# Antibody Fv variants against a DUF6148 family protein

The target is a DUF6148 family protein from Arcobacteraceae, possibly a single domain of it: MAAWTLAEAKDFLKIWLDCEKSIAQNQAYEINGKSFTKANAAHIRKQVDFWKTEVERLEESQRTGKPSRRGPVMKRVRFLND

The starting Fv, numbered sequentially along each chain, is: VH: EVKLLESGGGLVQPGGSQKLSCAASGFKILTSAISWVRQAPGKGLEWIGEIDGQFDEINYTPSLKDKFIISRDNAKNTLYLQMSKVRSEDTALYYCARLQGSYYQYWGQGTTLTVSS VL: DIVMTQAAFSNPVTLGTSASISCRSSKSLLNENGKIKLYWYLQKPGQSPQLLIYQASNRASGVPDRFSSSGSGTDFTLRISRVEAEDVGVYYCAQNLEDPRTFGGGTKLEIK

Computed backbone of the complex, before any changes:
Amino acid sequence: MAAWTLAEAKDFLKIWLDCEKSIAQNQAYEINGKSFTKANAAHIRKQVDFWKTEVERLEESQRTGKPSRRGPVMKRVRFLND
Amino acid sequence: EVKLLESGGGLVQPGGSQKLSCAASGFKILTSAISWVRQAPGKGLEWIGEIDGQFDEINYTPSLKDKFIISRDNAKNTLYLQMSKVRSEDTALYYCARLQGSYYQYWGQGTTLTVSS
Amino acid sequence: DIVMTQAAFSNPVTLGTSASISCRSSKSLLNENGKIKLYWYLQKPGQSPQLLIYQASNRASGVPDRFSSSGSGTDFTLRISRVEAEDVGVYYCAQNLEDPRTFGGGTKLEIK
Repeated sequence: MAAWTLAEAKDFLKIWLDCEKSIAQNQAYEINGKSFTKANAAHIRKQVDFWKTEVERLEESQRTGKPSRRGPVMKRVRFLND
Repeated sequence: EVKLLESGGGLVQPGGSQKLSCAASGFKILTSAISWVRQAPGKGLEWIGEIDGQFDEINYTPSLKDKFIISRDNAKNTLYLQMSKVRSEDTALYYCARLQGSYYQYWGQGTTLTVSS
Repeated sequence: DIVMTQAAFSNPVTLGTSASISCRSSKSLLNENGKIKLYWYLQKPGQSPQLLIYQASNRASGVPDRFSSSGSGTDFTLRISRVEAEDVGVYYCAQNLEDPRTFGGGTKLEIK
């Protein structure tokens, strides 16, 4: 399923934040055998922004008891050409 | 501590179907890359395929892609290997293995599938 | 597919002497980042595989320094100085450069 829980969104966000931190220190970061460097900074920022938005959306939904306005059906970010 | 436990093996008739499980503990399969690898009796290791939860990728050895389906249940932290149209050559010990960096650091003990003749 | 080739048996060795196990790949395992994506695993009798060497030359944690590996193109050698009885098993080379991931057929270490 494309939907994820708040806890899952936080797990994805943590990994991308750790990646961004390493890149900011001019260090490469590996995620499941894939290497990310400063050359990938734009892609990494997009991932951080996406998961921050998802965490905020899910926290709001949990707090209000209302369904989220937008839930991705099938959303995974693949490492391609960023 | 990182652990992987395979289950669901046993005796299966030729042409049948089977689903193996790989229960993970000590880490989350949601963000992990985990492979299925099999070993026929007295033979070497054969990579079947891998699911990468972080990048939403599932890849198979091309000659095996029509026989196997890898899936997962993130809530149960469990990976599955669905097999169809099994034959005697599918008799093997089936492992799941977790990728650490670029290598398979963690392996389960395996579960044995036996296809009756 | 990258074919990994090993002889099924090593030359028998006497305990305490050195052994070598060869592996050949059908193409270079050097990636664009200068890493050689060649790995060695040991499977002792009745056990799951365990990592010995990663990226051609690095020992995994807990692996004795009597294990070493060399090679840079398509030809790789695992060396075991002062072979011990506990070293008995099947040694697999594996590549992780591209999918499908592939293993050699395994080389059984034999002791005289």

All structures and binding outcomes here are computed rather than measured.

## Heavy-chain L30S + T31Y

How does L30S + T31Y affect binding strength? Predicted strength falls sharply.

In the starting baseline, CDR-H1 lies against a target helix: Leu30 meets Glu8 and Phe12, while Thr31 meets Phe12 and Ile15 and hydrogen-bonds through backbone to target Asn32. The candidate has no reliable pose. Tyrosine may be too bulky here, though neither change is isolated.

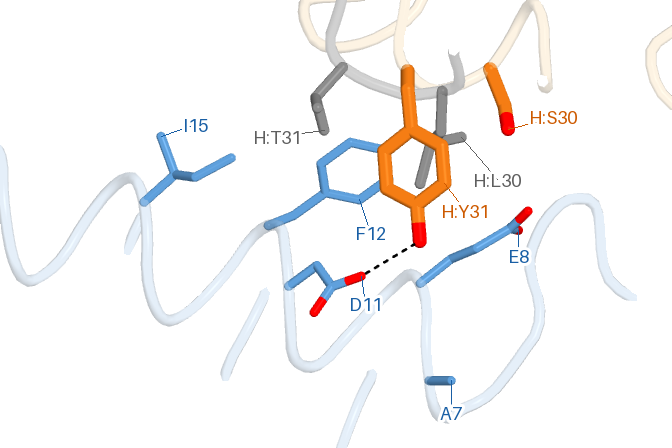
Heavy-chain L30S + T31Y near target Glu8, Phe12 and Ile15, with old side chains gray, new ones orange and target residues blue. Each close-up shows one of several predicted models, with close polar atoms joined by dashes; the text counts only contacts that most of the models share.

## Heavy-chain T31S + A33D + G101Y

Is binding worse or better with T31S + A33D + G101Y? Much worse, by prediction.

Ala33 rests against target Asn32, and Gly101 in CDR-H3 pairs backbones with target Gly33. Adding charge and bulk beside this loop, while removing Thr31's methyl group, plausibly spoils the fit. No dependable pose emerges.

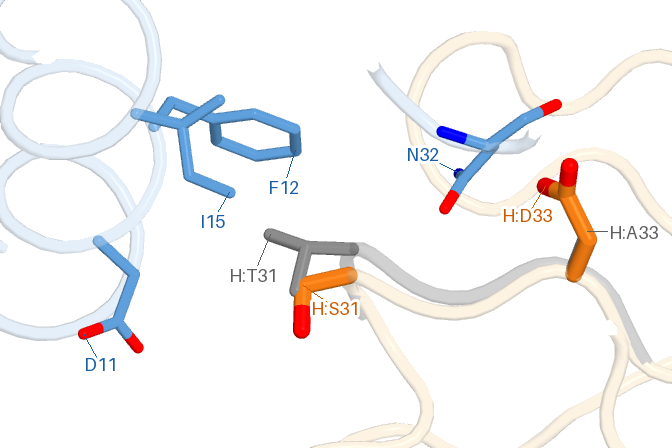
Heavy-chain T31S and A33D, laid onto the baseline pose, near target Phe12, Ile15 and Asn32.

## Heavy-chain K28D + S32N + L99M

What is the binding consequence of K28D + S32N + L99M? Greatly reduced predicted binding.

Lys28 forms a salt bridge with target Asp11, so aspartate could turn attraction into repulsion. Heavy-chain Ser32 grazes target Asn32, and Leu99 leans on it. The candidate's placement is uncertain, leaving the cause unresolved.

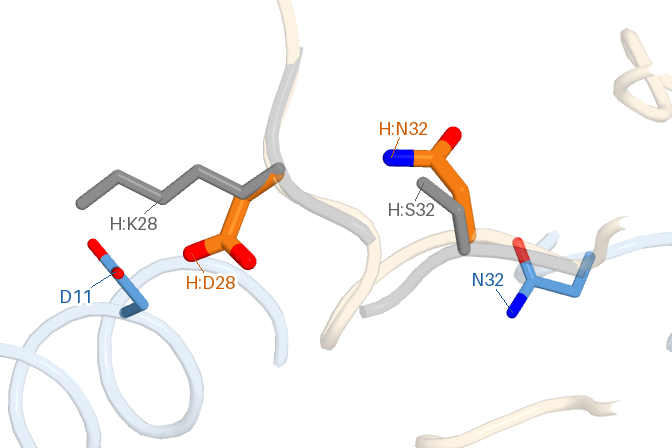
Heavy-chain K28D and S32N, laid onto the baseline pose, near target Asp11 and Asn32.

## Heavy-chain S32H + D52N + F55D

Would S32H + D52N + F55D make the binder better? Probably not; it is predicted to be worse.

In CDR-H2, Phe55 nestles among target Trp16, Ile31, Lys34, Phe36 and Phe79, a largely nonpolar site ill suited to aspartate. D52N also removes the charge that pairs with target Lys34. Either could explain why no convincing pose remains.

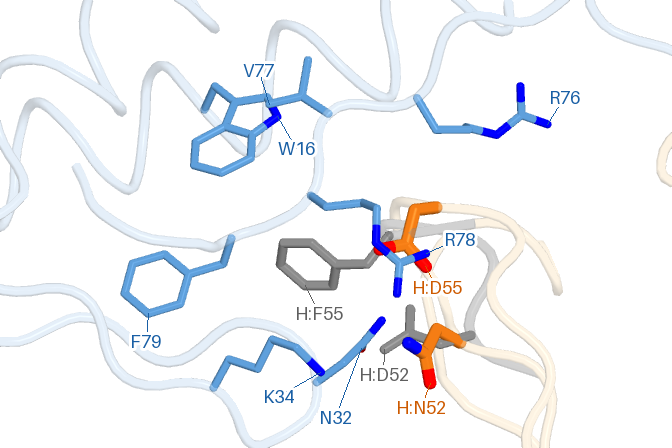
Heavy-chain D52N and F55D, laid onto the baseline pose, near target Trp16, Asn32, Lys34 and Phe79.

## Heavy-chain S32D + D56R

Should I expect S32D + D56R to boost binding? No, expect a decline.

Asp56 forms a salt bridge with target Arg76 and a backbone hydrogen bond with Arg78. Arginine would face like charges, a possible reason the pose becomes uncertain, although S32D may contribute.

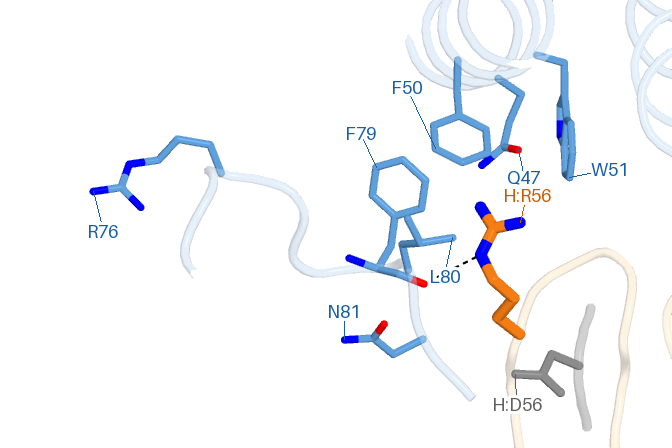
Heavy-chain D56R with target Arg76, Phe79 and nearby residues.

## Heavy-chain T31P + Q54L

What impact does T31P + Q54L have on binding strength? Predicted strength increases, and this candidate becomes the baseline.

Pro31 preserves threonine's contacts with target Phe12, Ile15 and Asn32. Where Gln54 meets target Phe12, Ile15 and Ile31, Leu54 meets Phe12 and Trp16. Nonpolar side chains plausibly suit this greasy helix face, though the credit cannot be divided.

Elsewhere, heavy-chain Phe55 and Gly101 gain contacts with target Asn32, and light-chain Asn33 reaches target Thr37. The salt bridges from heavy-chain Lys28 and Asp52 are lost.

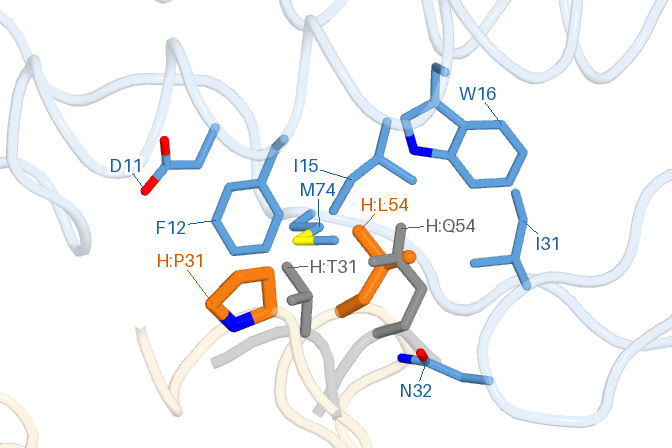
Heavy-chain T31P + Q54L beside target Phe12, Ile15, Trp16 and Ile31.

## Heavy-chain D52Q + light-chain N33T

Is binding worse or better with D52Q + N33T? It is modelled as worse.

Asp52 fits against target Asn32 and hydrogen-bonds to it; the longer glutamine only bonds to its backbone. Light-chain residue 33 trades target Thr37 for Ala28. The pose shifts, and heavy-chain Glu57 and Gly101 lose bonds to target Lys34 and Asn32, respectively. New salt bridges elsewhere apparently fail to compensate.

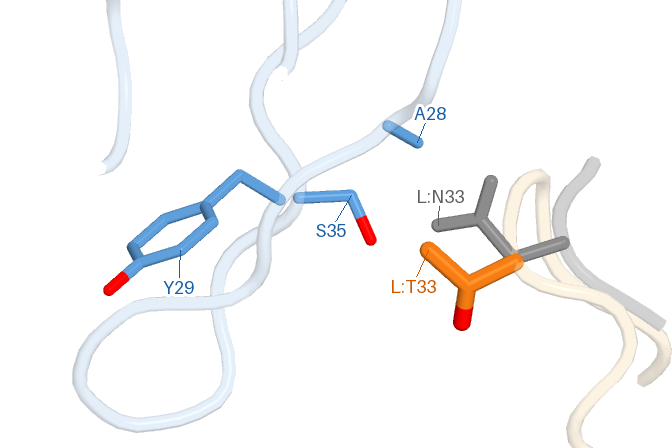
Light-chain N33T near target Ala28, Tyr29 and Ser35, with the old binder laid onto the new pose.

## Heavy-chain P31A + light-chain E32V

What does P31A + E32V mean for binding? Reduced predicted binding.

Ala31 keeps target Phe12 and the backbone bond but loses Ile15, suggesting it is too small. Light-chain Glu32 only skims target Asn81 and Asp82, and valine makes no lasting contact. Light-chain Gln55 also loses its hydrogen bond to target Glu30, so alanine may not be solely responsible.

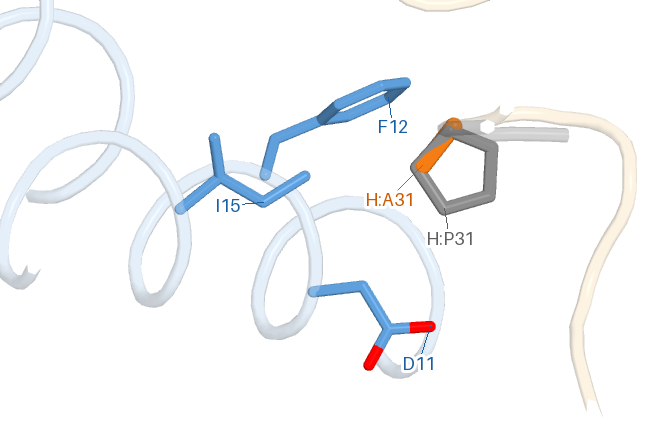
Heavy-chain P31A beside target Asp11, Phe12 and Ile15.

## Heavy-chain D52Y + E57P + light-chain K37S

Would D52Y + E57P + K37S improve the binder? Probably not; it looks far worse in the prediction.

The changes remove Glu57's salt bridges to target Lys34 and Arg78 and light-chain Lys37's to target Glu30, while putting a large ring beside target Asn32. Together these may explain the lack of a settled pose.

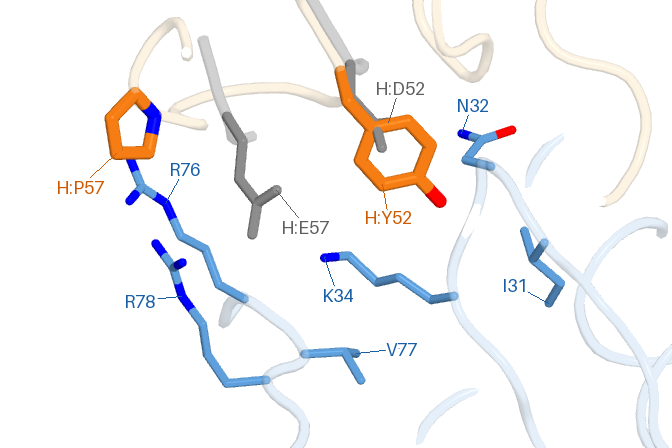
Heavy-chain D52Y and E57P, laid onto the baseline pose, near target Asn32, Lys34 and Arg78.

## Heavy-chain L54Y

Should I expect L54Y to boost binding? No, expect a steep decline.

This change alone leaves the binder without a reliable pose. Leucine fits against target Phe12 and Trp16, and glutamine is also accommodated, so tyrosine's rigid bulk is a likelier problem than its polarity.

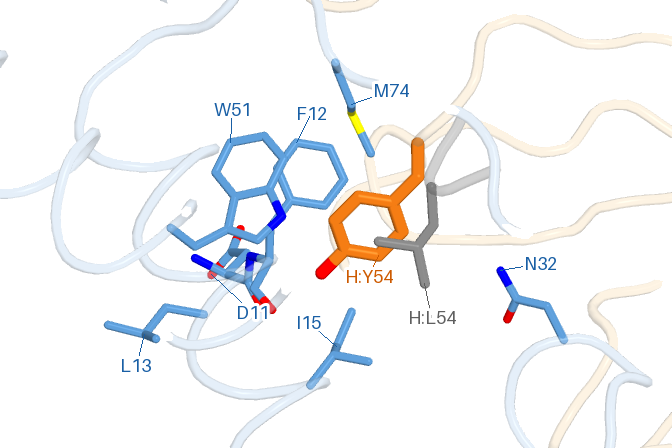
Heavy-chain L54Y, laid onto the baseline pose, near target Phe12, Ile15 and Trp51.

## Heavy-chain P31T + L54E

How does P31T + L54E affect binding strength? Predicted strength drops greatly.

No trustworthy pose results. The starting design docks with Thr31 and neutral Gln54, so suspicion falls on glutamate, whose charge would be costly to bury against target Phe12 and Trp16.

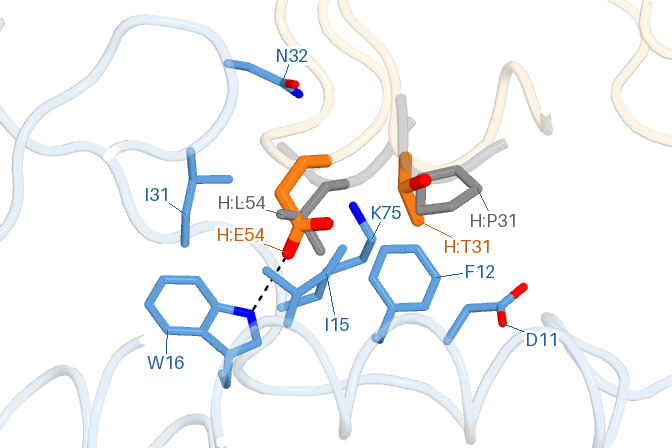
Heavy-chain P31T + L54E near target Phe12, Ile15 and Trp16.

## Heavy-chain L30W + S32Q + light-chain N33Y

Is binding worse or better with L30W + S32Q + N33Y? Far worse, according to the prediction.

All three side chains grow, and the pose becomes uncertain. Tryptophan may crowd target Glu8 and Phe12, or tyrosine may crowd target Thr37, but the effects cannot be separated.

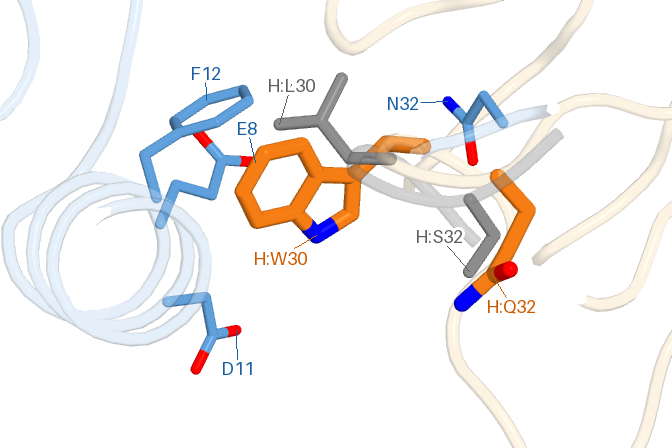
Heavy-chain L30W and S32Q near target Glu8, Phe12 and Asn32.

## Heavy-chain D52H + L99H + light-chain Q55Y

What follows for binding from D52H + L99H + Q55Y? Much weaker predicted binding.

Asp52 and Leu99 both touch target Asn32, and light-chain Gln55 hydrogen-bonds to target Glu30. Rings at all three positions may disrupt these fits; the candidate finds no clear placement.

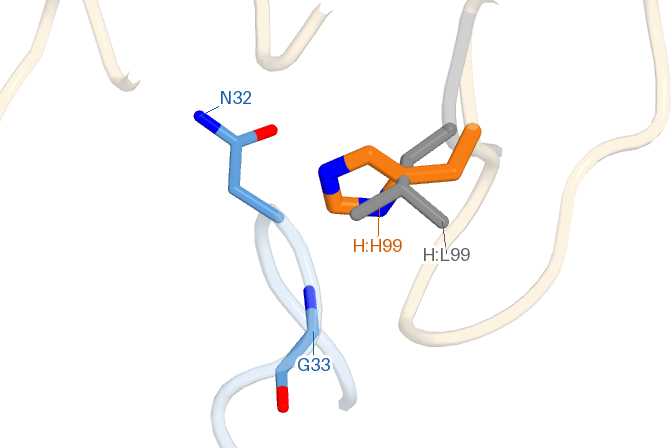
Heavy-chain L99H, laid onto the baseline pose, near target Asn32 and Gly33.

## Heavy-chain L30S + light-chain N31I + K37R

Would L30S + N31I + K37R make the binder better? Probably, yes; the predicted gain makes this the baseline.

Ser30 gives up target Phe12 but hydrogen-bonds to Glu8, as heavy-chain Asn74 now does. Light-chain Arg37 keeps the salt bridge to target Glu30 and adds a bond to the Gly33 backbone. Light-chain Ile31, like asparagine, just brushes target Ser35.

Light-chain Asn33 exchanges target Thr37 for a hydrogen bond to Ser35, while heavy-chain Gly101 loses its bond to target Asn32. The new polar contacts may account for the gain. Serine's acceptability here also points to T31Y as the first candidate's problem.

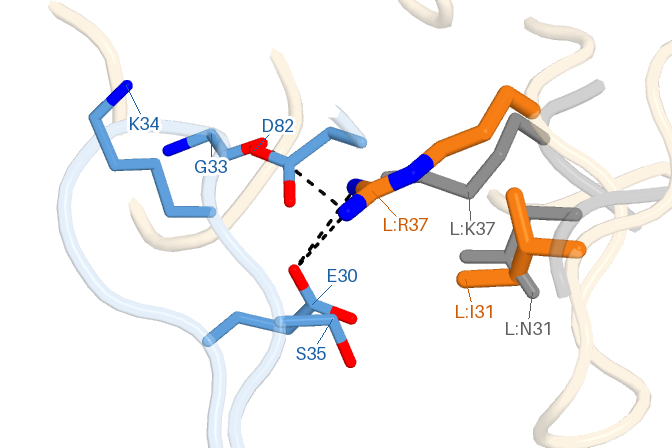
Light-chain N31I and K37R near target Glu30, Gly33 and Ser35.

## Heavy-chain P31M

Should I expect P31M to boost binding? No, expect a large decline.

Methionine keeps target Phe12 and the backbone bond but reaches Asp11 instead of Ile15. Heavy-chain Leu54 loses target Trp16, and Ser30 and Asn74 lose contacts with target Glu8. A long, flexible side chain seems to unseat its neighbours where compact proline fits.

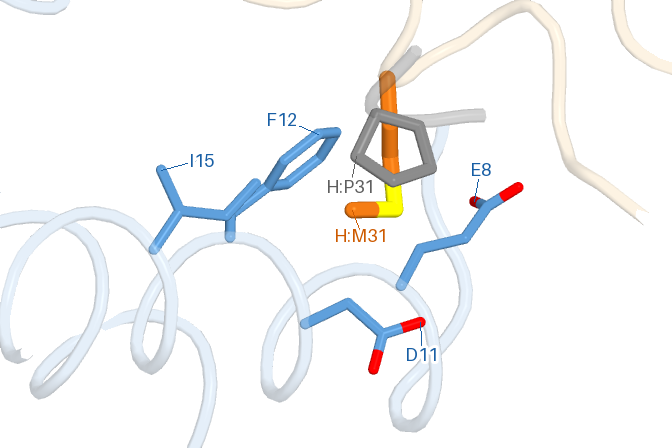
Heavy-chain P31M beside target Glu8, Asp11, Phe12 and Ile15.

## Light-chain D99Y

What impact does D99Y have on binding strength? Predicted strength increases, and the change joins the baseline.

Asp99 in CDR-L3 has no persistent target contact, and tyrosine only grazes target Lys34. So light a contact does not explain the gain.

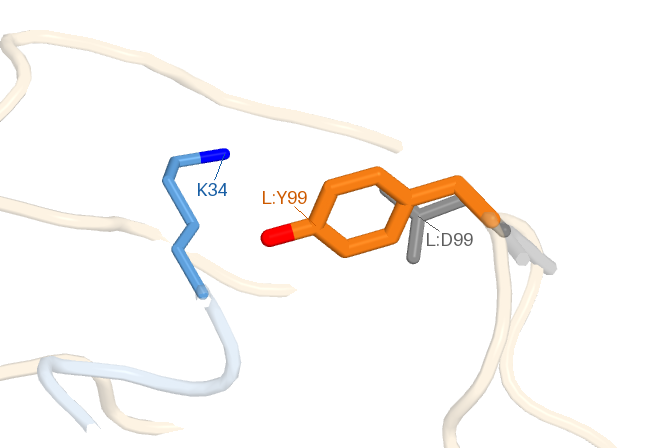
Light-chain D99Y near target Lys34.

## Heavy-chain S30L + A33S + light-chain R37K

Is binding worse or better with S30L + A33S + R37K? It is predicted to be worse.

Leu30 regains target Phe12, Ser33 touches target Asn32 as alanine does, and Lys37 retains both of arginine's interactions, so the Gly33 bond does not require arginine. Heavy-chain Phe55 trades target Ile31 for Asn32, and light-chain Asn33 loses its bond to target Ser35. These indirect losses may matter, but no single cause stands out.

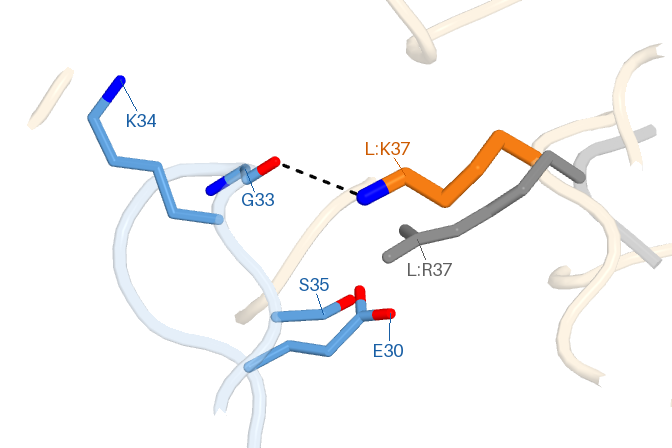
Light-chain R37K beside target Glu30 and Gly33.

## Heavy-chain K28S + S32Q + L99M

What is the binding consequence of K28S + S32Q + L99M? Enhanced predicted binding, and the candidate becomes the baseline.

Residue 28 still only skims target Asp11, residue 32 still grazes target Asn32, and Met99 takes over leucine's contact with that asparagine. Heavy-chain Ser102 newly touches target Glu30, but the contacts explain little. S32Q and L99M each appear in earlier losing candidates, so losing as a group does not rule out every member.

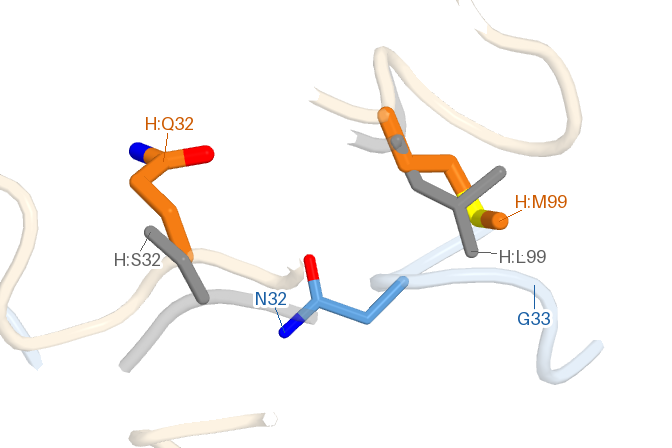
Heavy-chain S32Q and L99M near target Asn32 and Gly33.

## What the predictions favor

The last candidate is the best overall, with a confidently modelled interface and far better predicted binding than the start. It carries heavy-chain K28S + L30S + T31P + S32Q + Q54L + L99M and light-chain N31I + K37R + D99Y.

Its sequence is: VH: EVKLLESGGGLVQPGGSQKLSCAASGFSISPQAISWVRQAPGKGLEWIGEIDGLFDEINYTPSLKDKFIISRDNAKNTLYLQMSKVRSEDTALYYCARMQGSYYQYWGQGTTLTVSS VL: DIVMTQAAFSNPVTLGTSASISCRSSKSLLIENGKIRLYWYLQKPGQSPQLLIYQASNRASGVPDRFSSSGSGTDFTLRISRVEAEDVGVYYCAQNLEYPRTFGGGTKLEIK

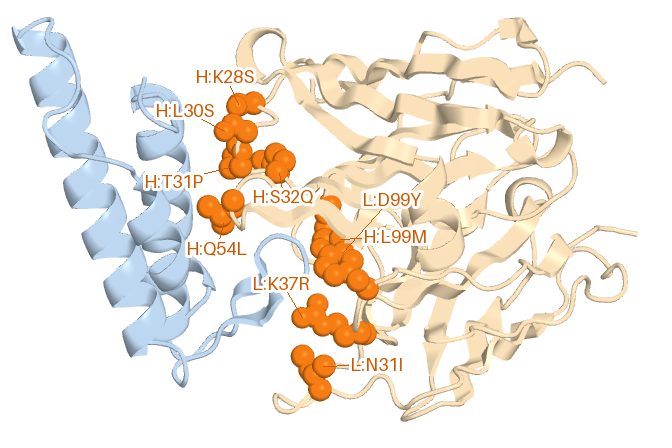
The final complex, with the target pale blue, the binder pale orange and side chains that differ from the start as orange spheres.

Against target Phe12, Ile15 and Trp16, the predictions favor closely fitted nonpolar side chains: compact proline at heavy-chain 31, leucine at 54, and phenylalanine at 55, which also reaches target Ile31 and Phe36. Nearby, heavy-chain Ser30 and Asn74 supply hydrogen bonds to target Glu8.

Around the target's Asn32–Gly33 loop, they favor keeping heavy-chain Ala33, Asp52 and Gly101 small, with a flexible nonpolar residue at 99. On the flanking strands, heavy-chain Glu57 complements target Lys34, light-chain Arg37 and Gln55 engage target Glu30, and light-chain Asn33 bonds to target Ser35. Tyrosine at light-chain 99 is favored for unclear reasons.

The clearest things to avoid are methionine at heavy-chain 31 and tyrosine at 54, each tested alone. Combined changes also argue, less firmly, against acids at heavy-chain 54 or 55, arginine at 56, and rings crowding target Asn32.